The target was the archaeal 50S ribosomal protein L30e.

Target sequence: MSESKSKMTLLNQNLRVLVKTGKIVMGEKNVLRNLRTGQVKLLILAGNMPAAKKAEVLHQVSLQNRKVEVFSYPGSSIDLGNQAGRPHMVSAIAVEQAGDSKILDVVKEFS

Starting nanobody, numbered sequentially along the chain: DVQLQASGGGSVQAGGSLRLSCVASQNISSFSFMGWYRQVPGSQRERVALISDDIIIYAGSVEGRFTISRDNAKNSIYLQMNNLKPEDSAVYYCRALRGREYWGQGTQVTVSS

Structure prediction before any mutation:
């Protein structure tokens, strides 16, 4: 298995566990609201997020007094939605608690 | 507190083999990742091999020649290095990740032509 495919397999495996067992918020609007009021540790952005929207999200992250890790998921919002078990696109996921997943460590390794 | 001790480095001629060992002071099943990195003077450390659960990732330059393995009973990971090339000469480091990263002391591998 190629290095990039093994990386994606591990990432997607942990995304599925994160969705099942973690404390997360999905969707761009919900994530932006959650950044202001929640305890976000990690923000996962779809790789195809438009530049203007990404800039708005990153601006909101910069306003936080807490360190928020930002990770660009290598796949599209369709791919991210599929891994999150949703019948629709998901452009952003905010992670407050990783649950049983290793997602925080996985993104740290591949950032 | 996590301690990692790497060993097994040495000098070999090109085409030779070495086996590196890394012993952890804690149960290695608790780590999200363990793996091997290497560094030559003047360069950044580069990832050689990682293991997480049953997923193994190799750098392209070592795939097919190096094999990472894990022995939970001995709290150890290994790197079997076959068909060594002069380009493999580096200091090799063991690394573990669990919220934060932990590094072992390096072990020198020198491959002469």
């Amino acid at each position: 298995m190629s290095e990039s495919k093994s990386k994606m397999t591990l990432l997607n495996q942990n995304l599925r566990v994160l969705v099942k067992t973690g404390k997360i918020v999905m969707g761009e609007k919900n994530v932006l609201r959650n950044l202001r009021t929640g305890q976000v540790k990690l923000l996962i952005l779809a790789g195809n997020m438009p530049a203007a929207k990404k800039a708005e999200v990153l601006h909101q992250v910069s306003l936080q007094n807490r360190k928020v890790e930002v990770f660009s998921y290598p796949g599209s919002s369709i791919d991210l939605g599929n891994q999150a078990g949703r019948p629709h696109m998901v452009s952003a996921i905010a992670v407050e608690q990783a649950g049983d997943s290793k997602i925080l460590d996985v993104v740290k390794e591949f950032s | 507190d996590v301690q990692l001790q790497a060993s097994g480095g040495g000098s070999v001629q090109a085409g030779g083999s070495l086996r590196l060992s890394c012993v952890a002071s804690q149960n290695i099943s608790s780590f999200s990742f363990m793996g091997w990195y290497r560094q030559v003077p003047g360069s950044q450390r580069e990832r050689v091999a990682l293991i997480s659960d049953d997923i193994i990732i190799y750098a392209g330059s070592v795939e097919g020649r190096f094999t990472i393995s894990r022995d939970n009973a001995k709290n150890s990971i290994y790197l079997q290095m076959n068909n060594l090339k002069p380009e493999d000469s580096a200091v090799y480091y063991c690394r573990a990740l669990r919220g934060r990263e932990y590094w072992g002391q390096g072990t020198q591998v020198t491959v002469s032509s």

All structures and outcomes described here were computed, and none rests on a binding measurement.

The first variant carried G99K in CDR3, where the glycine backbone had hydrogen-bonded to target D105 and K108. The result was a predicted loss against the starting design, which remained the incumbent. K99 only grazed those residues, and binder S52 and I57 lost contact with target L10 and F110, respectively. The backbone bonds may have depended on glycine's small size or flexibility.

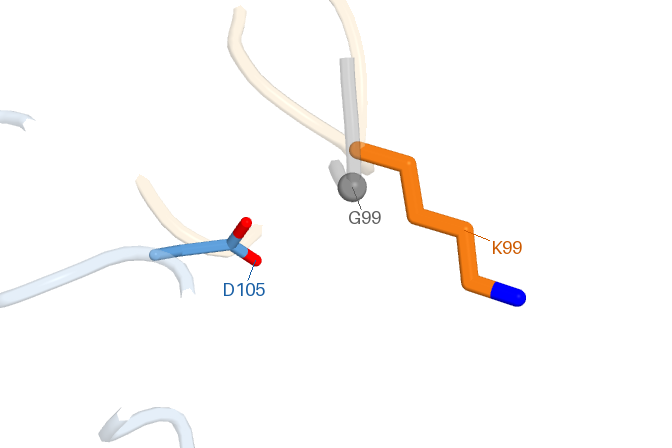
G99K beside target D105, with the old side chain in gray, the new one in orange and target residues in blue. Only one of the repeated predictions is pictured each time, with dashes for its possible hydrogen bonds; a bond that most other predictions lack is treated as absent in the text.

S52M replaced a CDR2 serine that rested against target L10. Predicted affinity fell, and the edit was dropped. Methionine kept the L10 contact and also reached target K102 and V106, so the wider contact brought no benefit, perhaps because the longer side chain crowded the site.

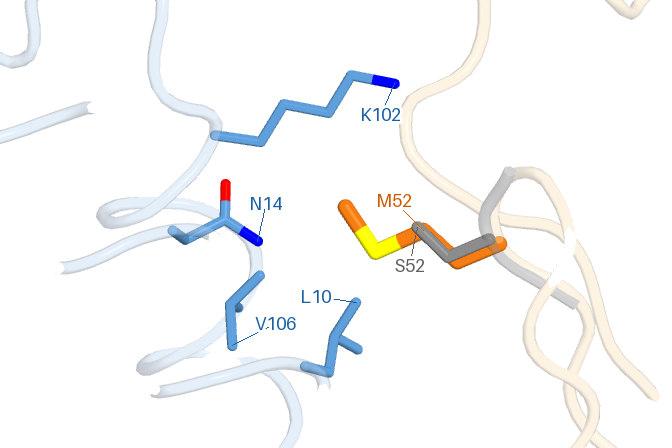
S52M with target L10, N14, K102 and V106.

D53R and I56T were combined in CDR2, where D53 formed a salt bridge with target K102 and I56 brushed target S6. The variant was less likely to bind, by the model, and was discarded. It could not be placed reliably on the target. Putting a positive charge opposite K102 was a plausible cause, although the edits were not separated.

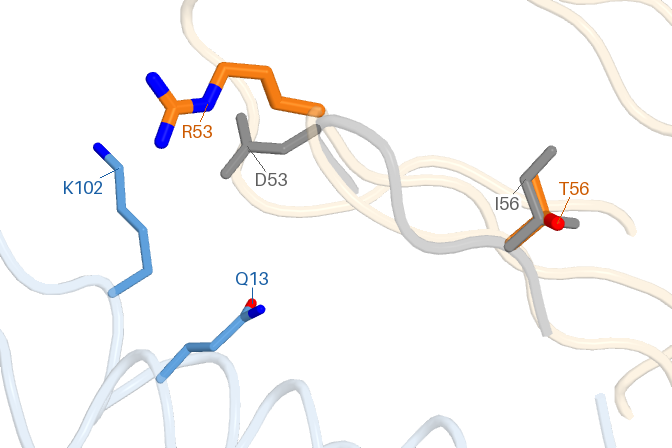
D53R and I56T with target Q13 and K102.

The next variant paired S32Q in CDR1 with D53W. S32 had lain against target K102 and D105, hydrogen-bonding to the latter, while D53 supplied the salt bridge to K102. A large predicted loss followed, leaving the incumbent unchanged. No dependable binding geometry emerged. Tryptophan could not replace the negative charge, and either larger side chain might have crowded this patch.

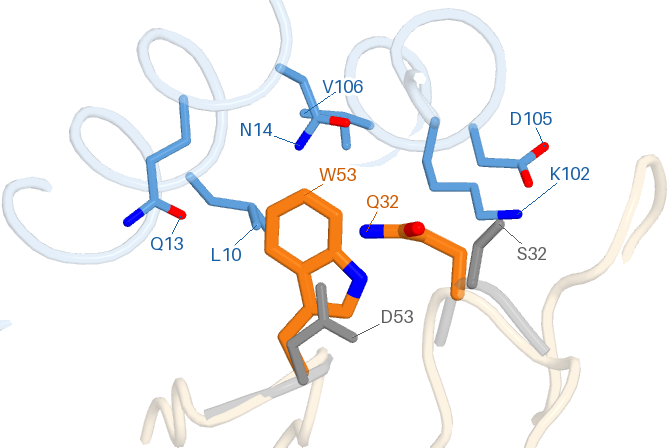
S32Q and D53W with target L10, Q13, N14, K102, D105 and V106.

S32H altered the same CDR1 serine, next to target K102 and D105, on its own. This variant was predicted to bind more tightly and became the incumbent. Histidine retained the serine's contacts, including the hydrogen bond to D105. With no new partner to explain the gain, one possibility was that the ring covered this surface more fully while still donating a hydrogen bond.

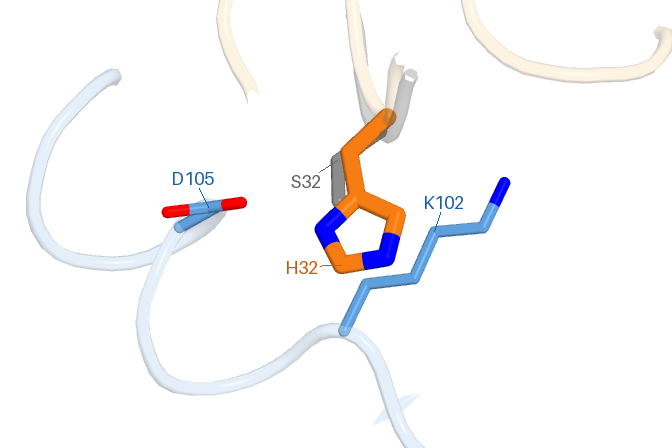
S32H with target K102 and D105.

L50M and I57L exchanged hydrophobic residues in CDR2. L50 had contacted target E109 and F110, and I57 had rested on target E3, S6, K7 and F110. Predicted affinity declined, so neither edit was kept. Both replacements lost F110 while holding their other contacts. Binder Y37 also lost its hydrogen bond to E109, and binder S52 its contact with L10, suggesting that side-chain shape affected the seating of the wider interface.

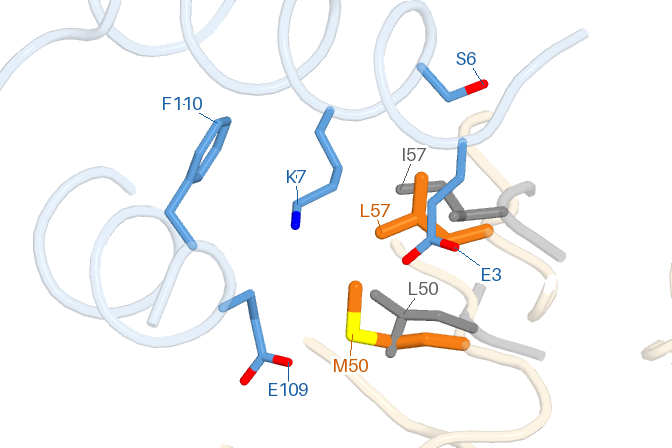
I57L and L50M with target E3, S6, K7, E109 and F110.

Y58Q in CDR2 and R98Y in CDR3 changed peripheral residues that skimmed target E3 and D105, respectively. The pair gave a predicted loss and was set aside. Both new side chains stayed marginal, while binder I55 gained contact with target S6 and binder I56 formed a backbone hydrogen bond to it. These contacts did not explain the loss.

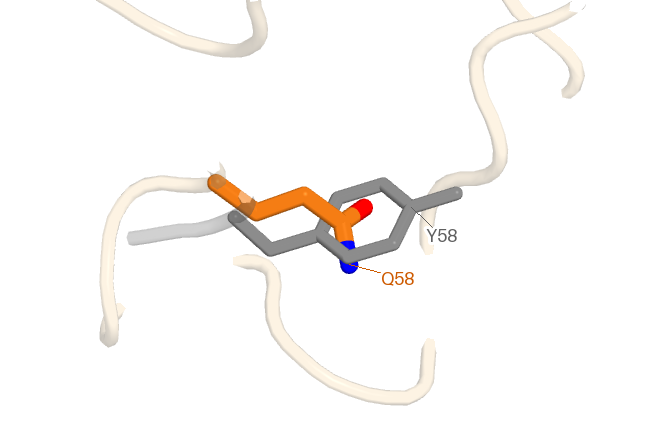
Y58Q, with no target residue near enough to be drawn.

H32S restored the original serine in place of the histidine that contacted target K102 and hydrogen-bonded to D105. It came with R98D, at a position just within reach of D105. The variant was predicted to bind more weakly, and the incumbent stood. The contacts were essentially unchanged. Undoing the earlier histidine gain probably contributed, and an aspartate near the acidic D105 may have added repulsion.

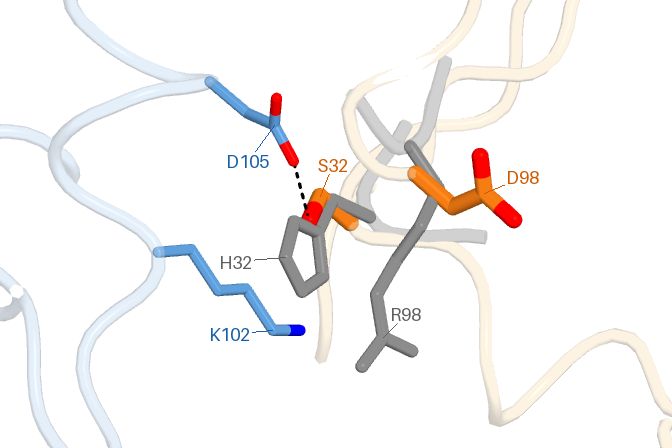
H32S and R98D with target K102 and D105.

F33L shrank a CDR1 side chain that lay against target L10, D105, V106 and E109. Predicted affinity rose, and this variant, which also carried H32, became the incumbent. Leucine gave up L10 but kept the other contacts. A smaller aliphatic group may have fitted the helix bearing D105 and E109 better than the rigid aromatic ring, although the contacts alone did not show why.

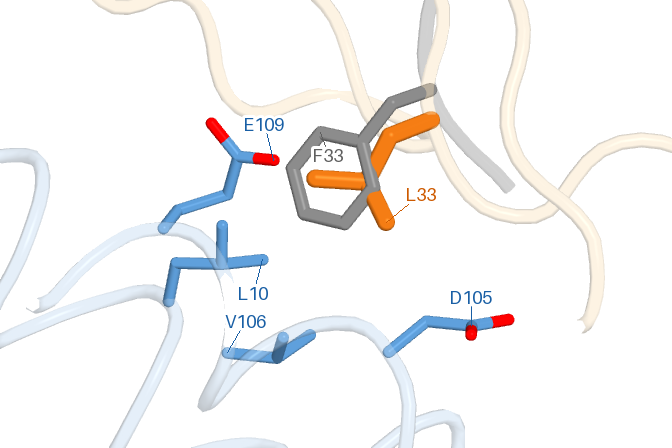
F33L with target L10, D105, V106 and E109.

D53Y was tried with L97G, altering the salt-bridge partner of target K102 and a CDR3 leucine that leaned on target D105. By the model, this variant was far less likely to bind, and it was rejected. The nanobody adopted a different pose, with Y53 hydrogen-bonded to the backbone of target V68 and touching E69 and V70, and G97 grazing target S62. Removing both a charge pair and a packing side chain probably destabilized the original arrangement.

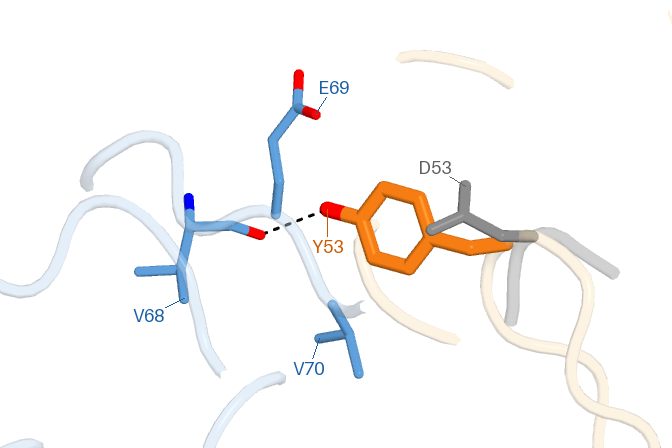
D53Y with target V68, E69 and V70, shown with the two binder models superimposed.

Another variant combined D53Q, at the salt bridge to target K102, with Y58F, at a residue in faint contact with target E3. Predicted affinity dropped sharply, and both edits were abandoned. The model found no convincing placement. Glutamine was polar but uncharged, and the losses in all variants that replaced D53 pointed toward a need for its carboxylate, though each had carried a second edit.

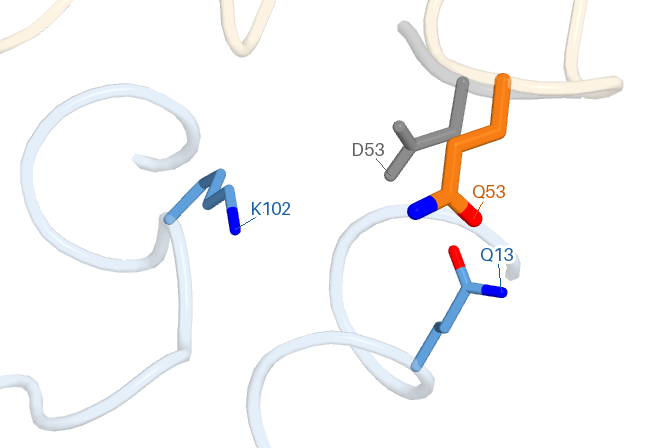
D53Q with target Q13 and K102.

I57N put a polar amide in place of the isoleucine lying across target E3, S6 and K7. This single edit produced a large predicted loss and was not retained. The binding geometry became uncertain. Although those target residues were polar, their aliphatic portions probably offered a packing surface that suited isoleucine better than asparagine.

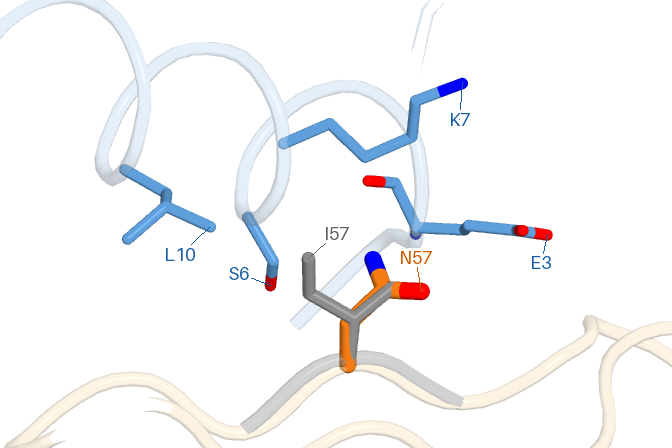
I57N with target E3, S6, K7 and L10, with the variant overlaid on the incumbent's pose.

Y58N and L97V shortened a residue at the fringe of target E3 and another resting on target D105. Together they yielded a predicted gain, and both passed into the new incumbent. N58 remained peripheral and V97 kept the D105 contact, while binder G99 lost its backbone hydrogen bond to target K108. That bond was apparently dispensable here, but the contacts neither explained the gain nor assigned it to either edit.

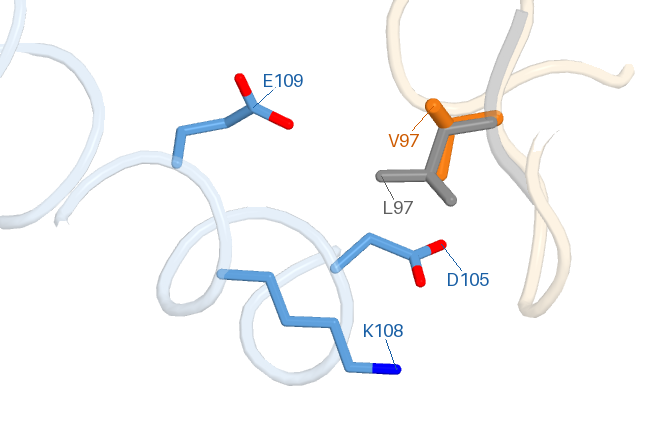
L97V with target D105, K108 and E109.

R98N removed the charge from the CDR3 residue that lightly touched target D105. Predicted affinity was essentially unchanged, and the incumbent was kept. Asparagine made similarly little contact, suggesting that a positive charge here contributed little.

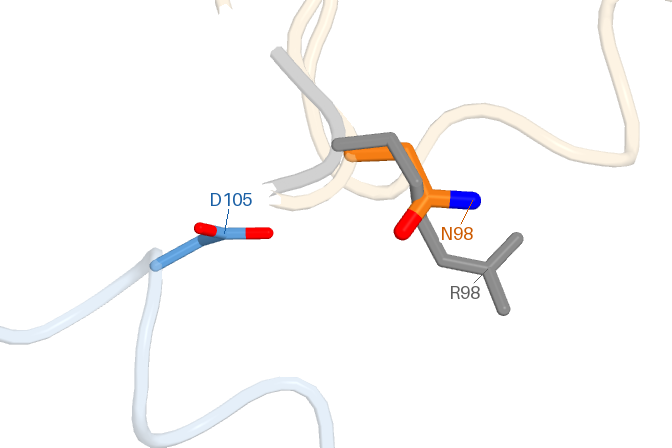
R98N with target D105.

I57W introduced a large aromatic side chain where isoleucine met target E3, S6 and K7. The variant was predicted to bind much more weakly and was discarded. No trustworthy pose was obtained. Tryptophan was probably too bulky, and together with the asparagine and leucine variants this suggested that shape mattered here as well as hydrophobicity.

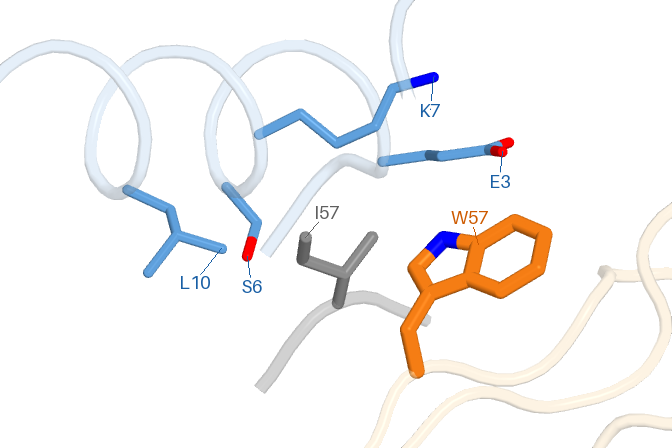
I57W with target E3, S6, K7 and L10.

L50M was paired with I56N, changing residues that contacted target E109 and skirted target S6, respectively. The outcome was a predicted loss, so the incumbent stayed. M50 still met E109 and N56 remained marginal, leaving no clear explanation in the contacts. Both variants containing L50M had fared worse, but neither isolated it.

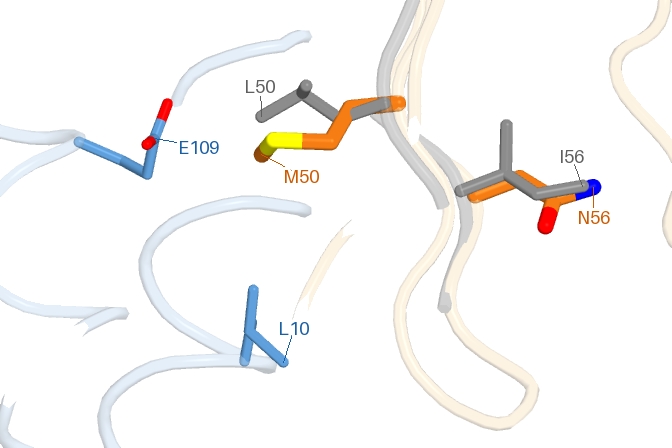
L50M and I56N with target L10 and E109.

The best design overall carried S32H, F33L, Y58N and L97V. It was predicted to bind much more tightly than the starting nanobody, and its interface was modelled with confidence.

Final sequence: DVQLQASGGGSVQAGGSLRLSCVASQNISSFHLMGWYRQVPGSQRERVALISDDIIINAGSVEGRFTISRDNAKNSIYLQMNNLKPEDSAVYYCRAVRGREYWGQGTQVTVSS

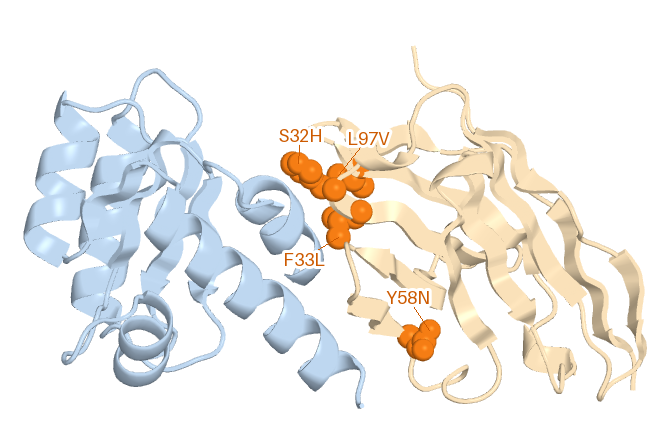
The final complex, with the target in pale blue, the binder in pale orange and side chains that differ from the start as orange spheres.

Overall, the predictions favored a binder that combined complementary charges with compact packing against the target's helices spanning E3 to Q13 and K102 to E109. Binder D53 paired with target K102, framework R47 with target E3 and E109 despite the nearby like charge of K7, and CDR3 R95 with E109, although these arginines were never varied. Target D105 accepted hydrogen bonds from binder H32 and the G99 backbone. Aliphatic side chains supplied much of the packing, with binder L33 against D105 and E109, L50 against E109, V97 against D105, I55 against T9, L10 and Q13, and I57 against E3, S6 and K7. A small residue, binder S52, suited the space beside target L10.

The predictions argued against methionine at binder position 52, lysine at 99, a polar or bulky replacement for I57 and, on the evidence of paired edits, removal of the negative charge at 53. They favored close fit over added bulk or a greater number of contacts.